The target is an Imm-5-like domain-containing protein from Paracholeplasma.

Target sequence: MTIEENIKQNLIKKRQILVDKNVMELDELNALMNRLSRRQVILFSLSEVKRLILFLEDEKLIHAHETVIMWACGKLKMSEAKKEIIAIHQMAKETNDHVKKAYYHAIAQGLSVVHTRTHQLGLMIYELTAIVISLDKEYQLEVKTRLNWYYKQVNNYMNYDTEHLQWASFIKR

Starting nanobody, numbered sequentially along the chain: QVQLVESGGGLVQVGGSLRLSCVVSGSVDSEGDMGWYRQAPGKRREMVADIDVIGLKDYAGSVKGRFTISRDNAKKTSYLQMNNVKPEDTGVYYCRLLFRRKYWGQGTQVTVSS

This is the structural model for those sequences.
């Protein structure tokens, strides 16, 4: 099933999450992402979170991203980063704005990749959901554009040499 | 209060080089995420380069291989080295600090002449 067919089905069913992780385009992207090293997938996910927080300009989200990066480089403890991720999940639970809710979930999922690699598609699923909600009947071009962006960025990080960056000891090569 | 002051802008010939500096002053940690943006007349402000806390550098496609971002945390300064400049590089260049919130400088003009 293509992503376009899946989004249409999920809109008809009035699902909160509008993109399934196993659609053709995400299945291909996930296979590509599985070739990234642990450190490369973290860089991809933190970079994608940064793009979203710069777009949203929320101080709590900026602080959370800052805290998780400091944890990833060994300057803060996991407990401090976990508190920030939990707070973002709470922000998502409390908002009635479905677009904001999807973006909060996207950011929380992206930040969690520092510890939990299996969340590597979470940001994309929720960002694409936010795009569909916010653009309503005009989302198709932006969804395609964003998917191409993810492919481009994953390939960029696949060639990135991570050895010159500072990493917390729990983040192996 | 946090202030970001850009310097080093001016007139530069096509193919030339220019180095921009951004000094952060005030009661803020200079170890935040630093970036350079630019705005041409009638266009949106666009990212040019950034460097994060972990040291990851990122560049707009149009400047890769020509521009280099760096930082000196002891001096609370970010640098943008602009090499092989093109007419499309003309615009106002803004420094951005991301540390608990987003801070902007007032900008410095870069004009590329043929």

All structures and binding effects described here are computed predictions, not experimental measurements.

## Variant 1: L98->H + R101->K

In the binder's CDR3 loop, L98 rests against target L54 and I62, while R101 forms a salt bridge with target E59. Introduced together, these substitutions are a major setback for predicted binding. No reliable pose emerges. Histidine may be too polar for that hydrophobic patch, though either change could be responsible.

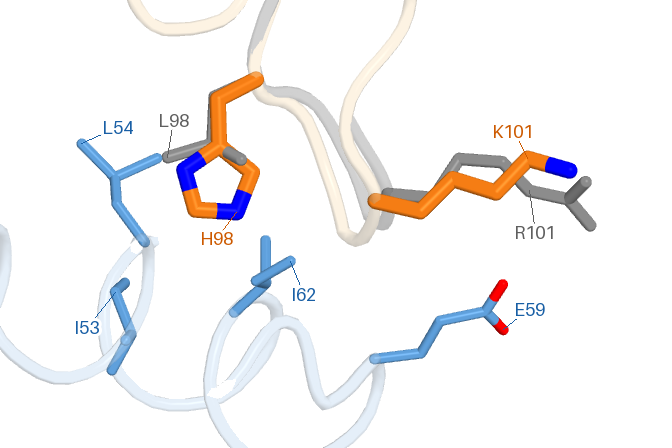
L98->H + R101->K overlaid on the parent's pose near target L54, E59 and I62, with old side chains gray, new ones orange and target residues blue. Each close-up shows one of several predicted models, with close polar atoms joined by dashes; some don't hold up in repeat predictions, and the text doesn't count them.

## Variant 2: V53->P

Binder V53, in CDR2, touches target I69. With V53->P, predicted affinity stays about where it was, and the parent is kept. Proline touches I69 and also reaches target M70, so another small nonpolar residue seems able to do the job.

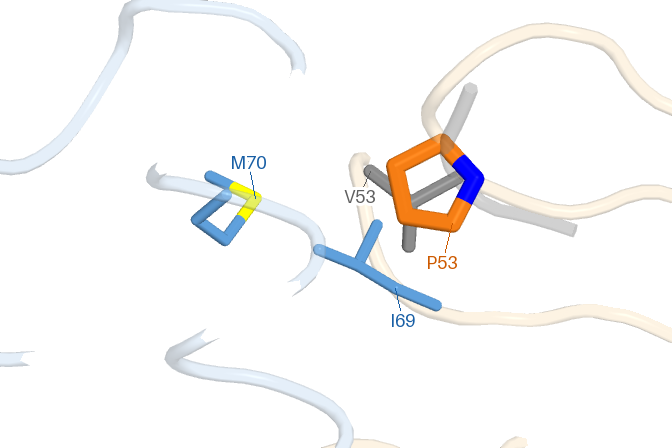
V53->P beside target I69 and M70.

## Variant 3: D50->V

Binder D50, in CDR2, makes a salt bridge with target K50. Think of D50->V as a severe downgrade to predicted binding. The binder can no longer be placed with confidence, plausibly because valine offers the lysine no countercharge.

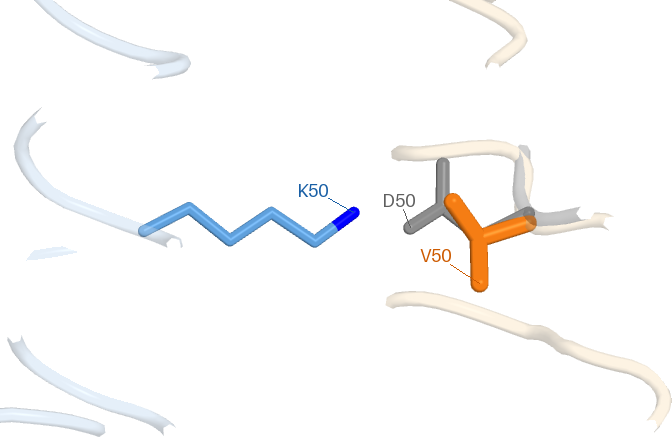
D50->V beside target K50.

## Variant 4: D33->E

Binder D33, in CDR1, also pairs with target K50. With D33->E, the modelled binder appears to bind much less tightly, and its pose is uncertain. Glutamate keeps the charge but adds a carbon, which suggests that reach matters here too.

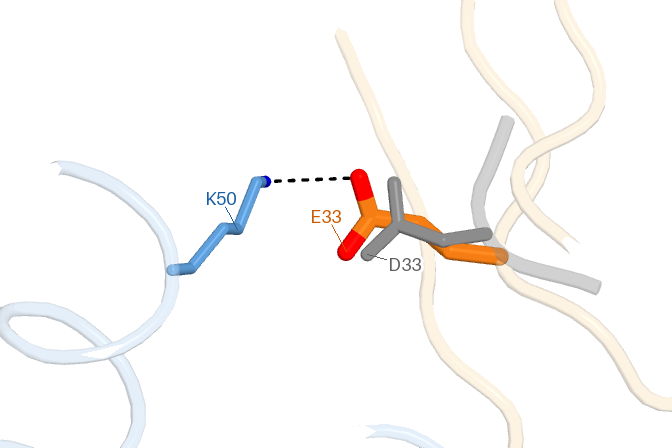
D33->E beside target K50.

## Variant 5: L56->Y

Binder L56, in CDR2, sits among target L43, Y157 and Y160. Swapping in tyrosine is predicted to make a much stronger binder, and this variant becomes the parent. Y56 keeps the same neighbors, while binder D52 gains contact with target I69. The larger aromatic ring probably fills this tyrosine-lined site better.

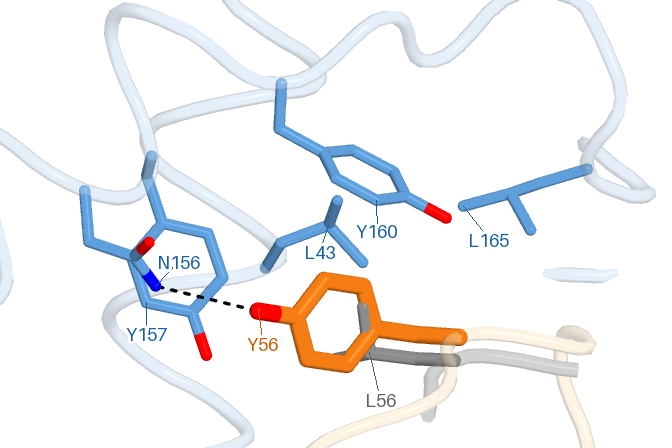
L56->Y among target L43, N156, Y157, Y160 and L165.

## Variant 6: I54->T + F99->V

Binder I54, in CDR2, nestles against target I69, C73, L165, Q166 and W167, with a backbone hydrogen bond to Q166. In CDR3, F99 lies against target E66. In this binder, the pair is a large setback for predicted binding.

T54 retains only C73, and V99 just grazes target I62 and E66. Binder S30 gains a hydrogen bond to E66, but other contacts disappear, including the salt bridge from binder E31 to target K75. Both side chains shrink, so lost packing at either site is a likely cause.

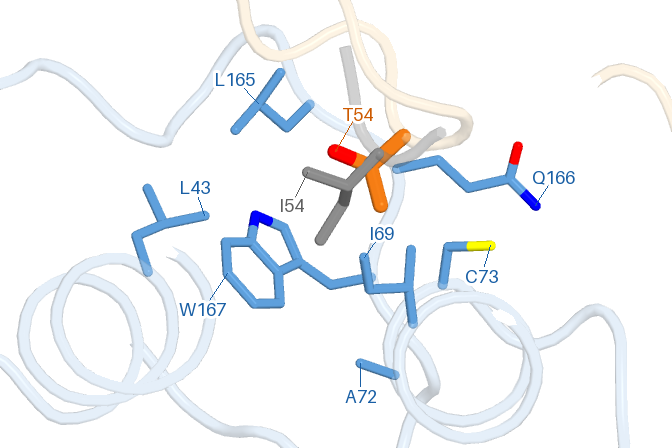
I54->T among target I69, C73, L165, Q166 and W167.

## Variant 7: D52->M + K102->M

Binder D52, in CDR2, touches target I69. In CDR3, K102 forms a salt bridge with target E57 and a hydrogen bond to the backbone of target L54. With both methionines, predicted affinity rises, and the pair is carried forward.

M52 stays on I69, M102 lies against L54 and E57, and binder R96 now touches L54 too. Binder R101 loses its salt bridge to target E59. Nonpolar side chains may suit I69 and L54 better than charged ones, though neither substitution is tested alone.

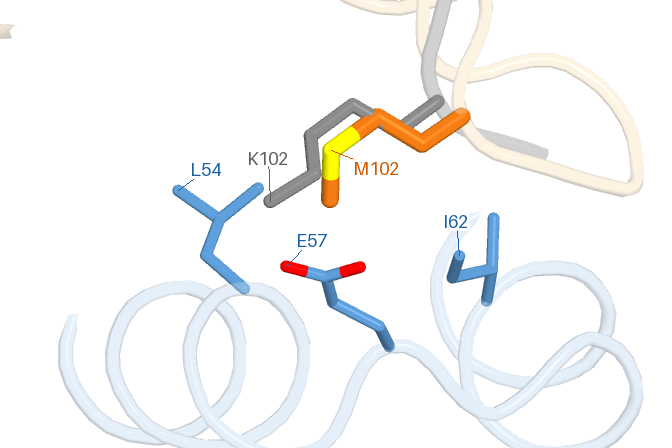
K102->M near target L54, E57 and I62.

## Variant 8: E31->D + R100->G

Binder E31, in CDR1, pairs with target K75. In CDR3, R100 touches target H63 and hydrogen-bonds through its backbone to target E66. Think of this combination as neutral for predicted binding; the parent stays. D31 has no steady contact, while G100 keeps the backbone bond. Neither the K75 bridge nor the arginine side chain looks essential.

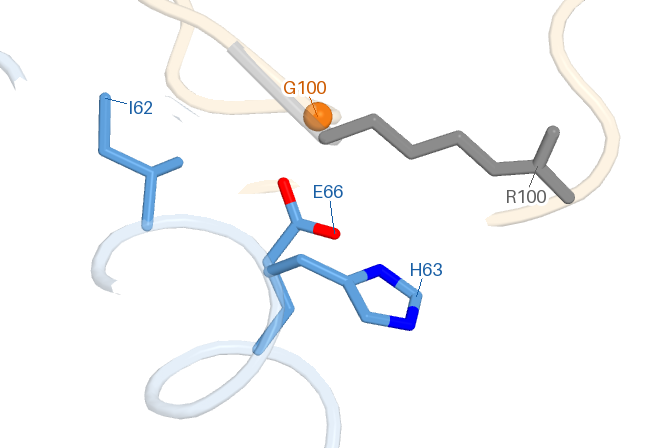
R100->G near target I62, H63 and E66.

## Variant 9: S30->K + M102->D

Binder S30, in CDR1, hydrogen-bonds to target E66, and M102 rests on target L54 and E57. With these substitutions, the binder is predicted to hold on far less tightly.

K30 only brushes target E66 and L76, D102 scarcely reaches target L54 and I62, and binder R100 leaves target H63. The lost hydrogen bond could explain this, as could placing an acid near hydrophobic L54 and acidic E57.

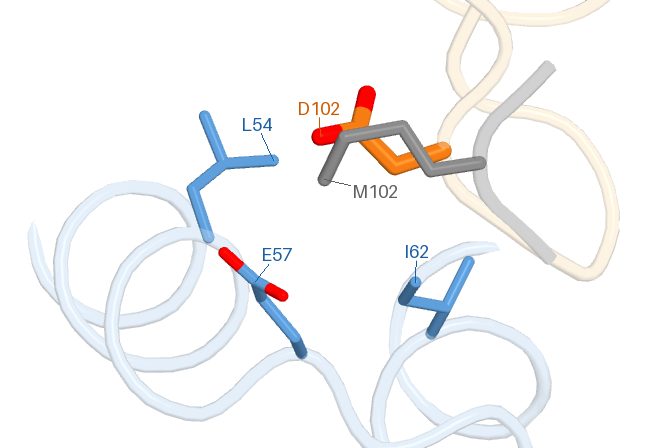
M102->D near target L54, E57 and I62.

## Variant 10: R100->G

Binder R100, which contacts target H63 and E66, now changes alone. Swapping in glycine is expected to leave an about equally good binder, and the parent is retained. The H63 contact goes and nearby packing shifts, but the E66 hydrogen bond survives. This position seems to contribute mainly through its backbone.

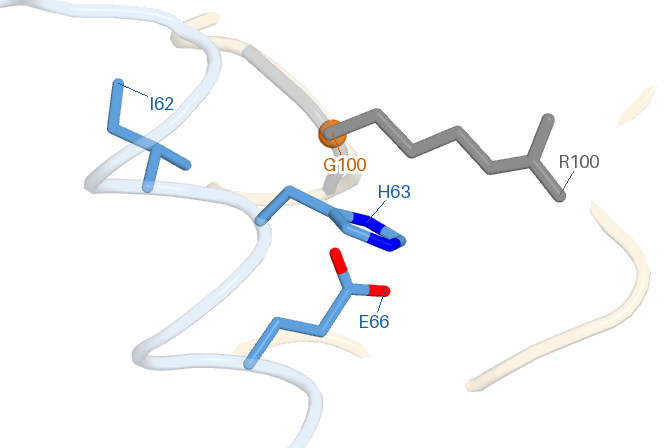
R100->G beside target I62, H63 and E66.

## Variant 11: R101->E

In the parent, R101 lies against target E59 without a salt bridge. Introduced here, R101->E is a major setback for computed binding. The new glutamate puts its negative charge close to that of E59, making repulsion the likely reason.

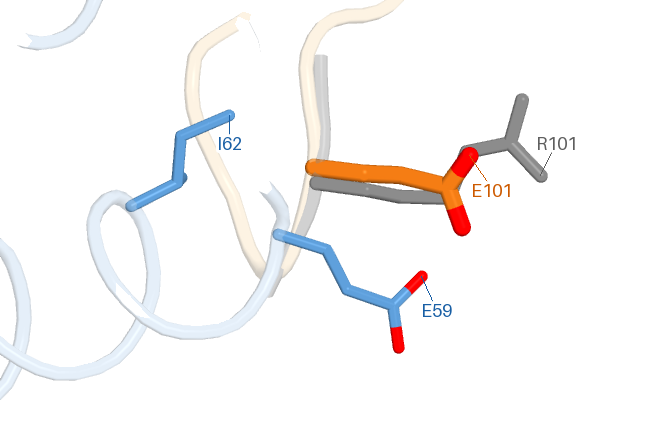
R101->E near target E59 and I62.

## Variant 12: I54->Y + R101->N

Binder I54 currently touches target C73, Q166 and W167, and R101 touches target E59. With this pair, predicted affinity falls sharply. There is no dependable pose to inspect. Tyrosine may crowd its site, or asparagine may be a poor partner for E59.

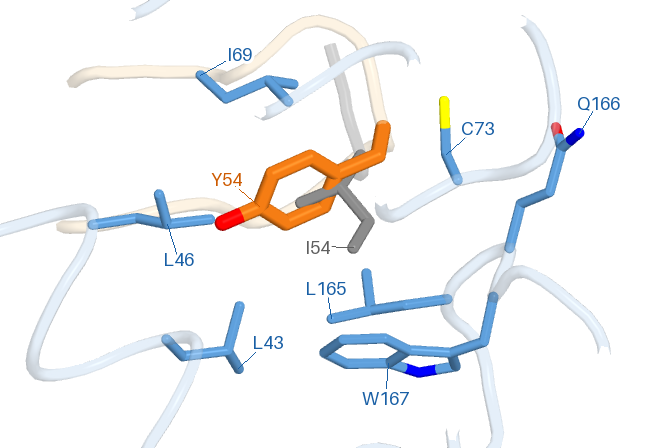
I54->Y among target I69, C73, L165, Q166 and W167.

## Variant 13: Y56->F + R101->P

Binder Y56 now contacts target L43, Y157, Y160 and L165 and hydrogen-bonds to target N156, while R101 meets target E59. Think of these substitutions as a steep downgrade to modelled binding.

F56 loses N156 and L165, P101 makes no lasting contact, and binder R100 loses its backbone bond to target E66. Proline may distort CDR3, so the missing tyrosine hydroxyl cannot be singled out.

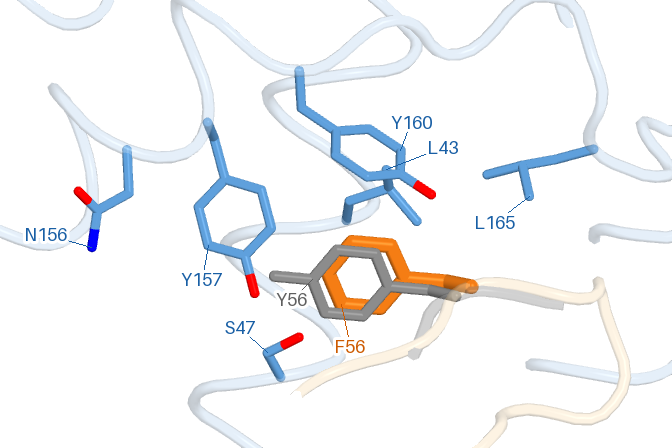
Y56->F among target L43, N156, Y157, Y160 and L165.

## Variant 14: E31->D + G32->S

In CDR1, binder E31 pairs with target K75, and G32 has no steady target contact. With both changes, the modelled binder appears to bind more tightly, and it becomes the parent.

D31 keeps the salt bridge, and S32 still has no steady partner. Binder M52 gains target L46 and binder I54 regains target I69, while CDR3 sheds some packing. The contacts give no clear explanation. Since D31 lacks the bridge in variant 8, serine may help position the loop.

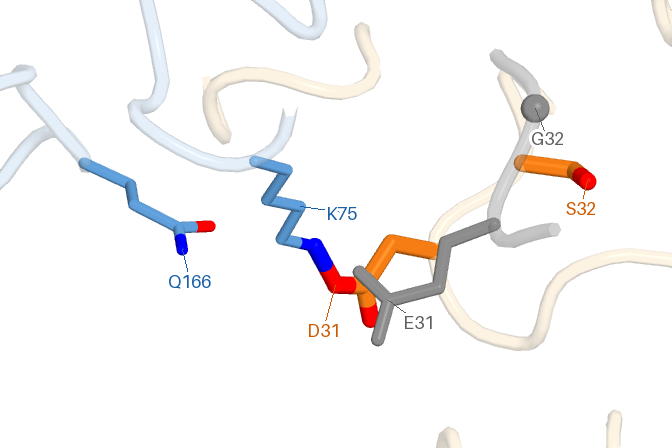
E31->D + G32->S near target K75 and Q166.

## Variant 15: D31->R + R100->T

Binder D31 pairs with target K75, and the backbone of R100 bonds to target E66. Swapping in arginine and threonine is predicted to leave a much weaker binder.

R31 makes no steady contact, T100 keeps the backbone bond, and binder I54 loses target I69. Variant 8 tolerates losing the K75 bridge, so a positive charge near that lysine is a likelier problem, although threonine could also contribute.

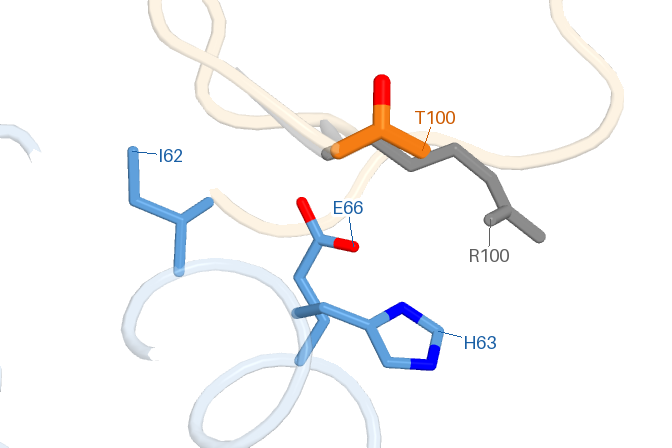
R100->T near target I62, H63 and E66.

## Variant 16: I54->F

Binder I54 sits against target I69, C73, L165, Q166 and W167. Introduced alone, I54->F is a setback for predicted binding. F54 keeps the backbone bond to Q166 but trades I69 for target L43, and binder Y56 loses its hydrogen bond to target N156. The ring probably fits less well and disturbs its neighbor.

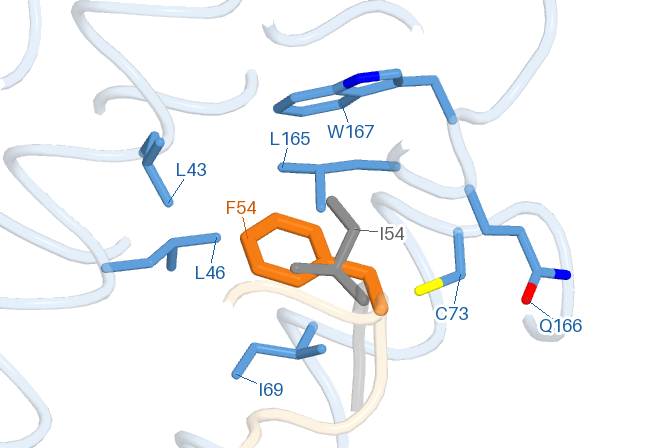
I54->F among target L43, I69, C73, L165, Q166 and W167.

## Variant 17: V53->F + L98->S

Binder V53 touches target I69, and L98 covers target L54 and I62. With these substitutions, computed affinity drops steeply, and no convincing pose is found. Phenylalanine may be too bulky, or serine too small and polar to replace leucine.

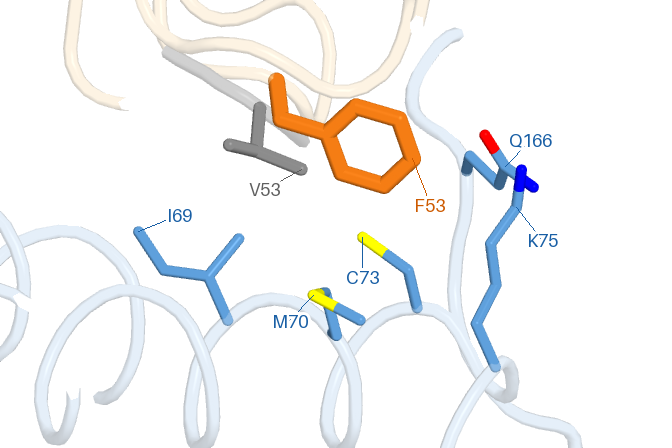
V53->F near target I69, M70 and C73.

## The resulting design

The best design is variant 14, which carries E31->D + G32->S + D52->M + L56->Y + K102->M. It is predicted to bind far better than the starting nanobody, with a confidently modelled interface.

Final sequence: QVQLVESGGGLVQVGGSLRLSCVVSGSVDSDSDMGWYRQAPGKRREMVADIMVIGYKDYAGSVKGRFTISRDNAKKTSYLQMNNVKPEDTGVYYCRLLFRRMYWGQGTQVTVSS

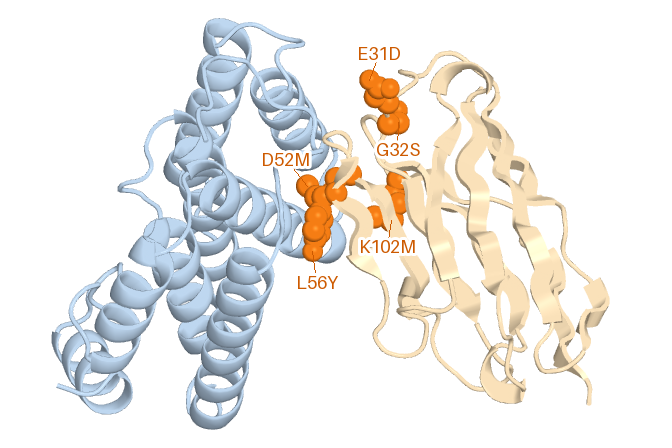
The final complex, with the target pale blue, the binder pale orange and side chains that differ from the start as orange spheres.

## What this target wants

The predictions favor aspartates at binder positions 33 and 50, both paired with target K50. Along CDR2 they favor well-fitted hydrophobic side chains: M52, valine or proline at 53, and I54 around target I69, plus Y56 against target Y157 and Y160. That tyrosine brings the largest predicted gain.

In CDR3, they favor keeping L98 and M102 on target L54, F99 against target E66 and R101 beside target E59, while binder position 100 tolerates glycine. In CDR1, they favor D31 with S32, the acid pairing with target K75.

The clearest things to avoid are lengthening binder D33, replacing D50 with valine, an aromatic ring at 54 and an acid at 101. Polar residues at 54 or 98, positive charges at 30 or 31, proline at 101 and an acid at 102 also fare poorly in the predictions, but each appears only alongside another substitution, so those warnings are less certain.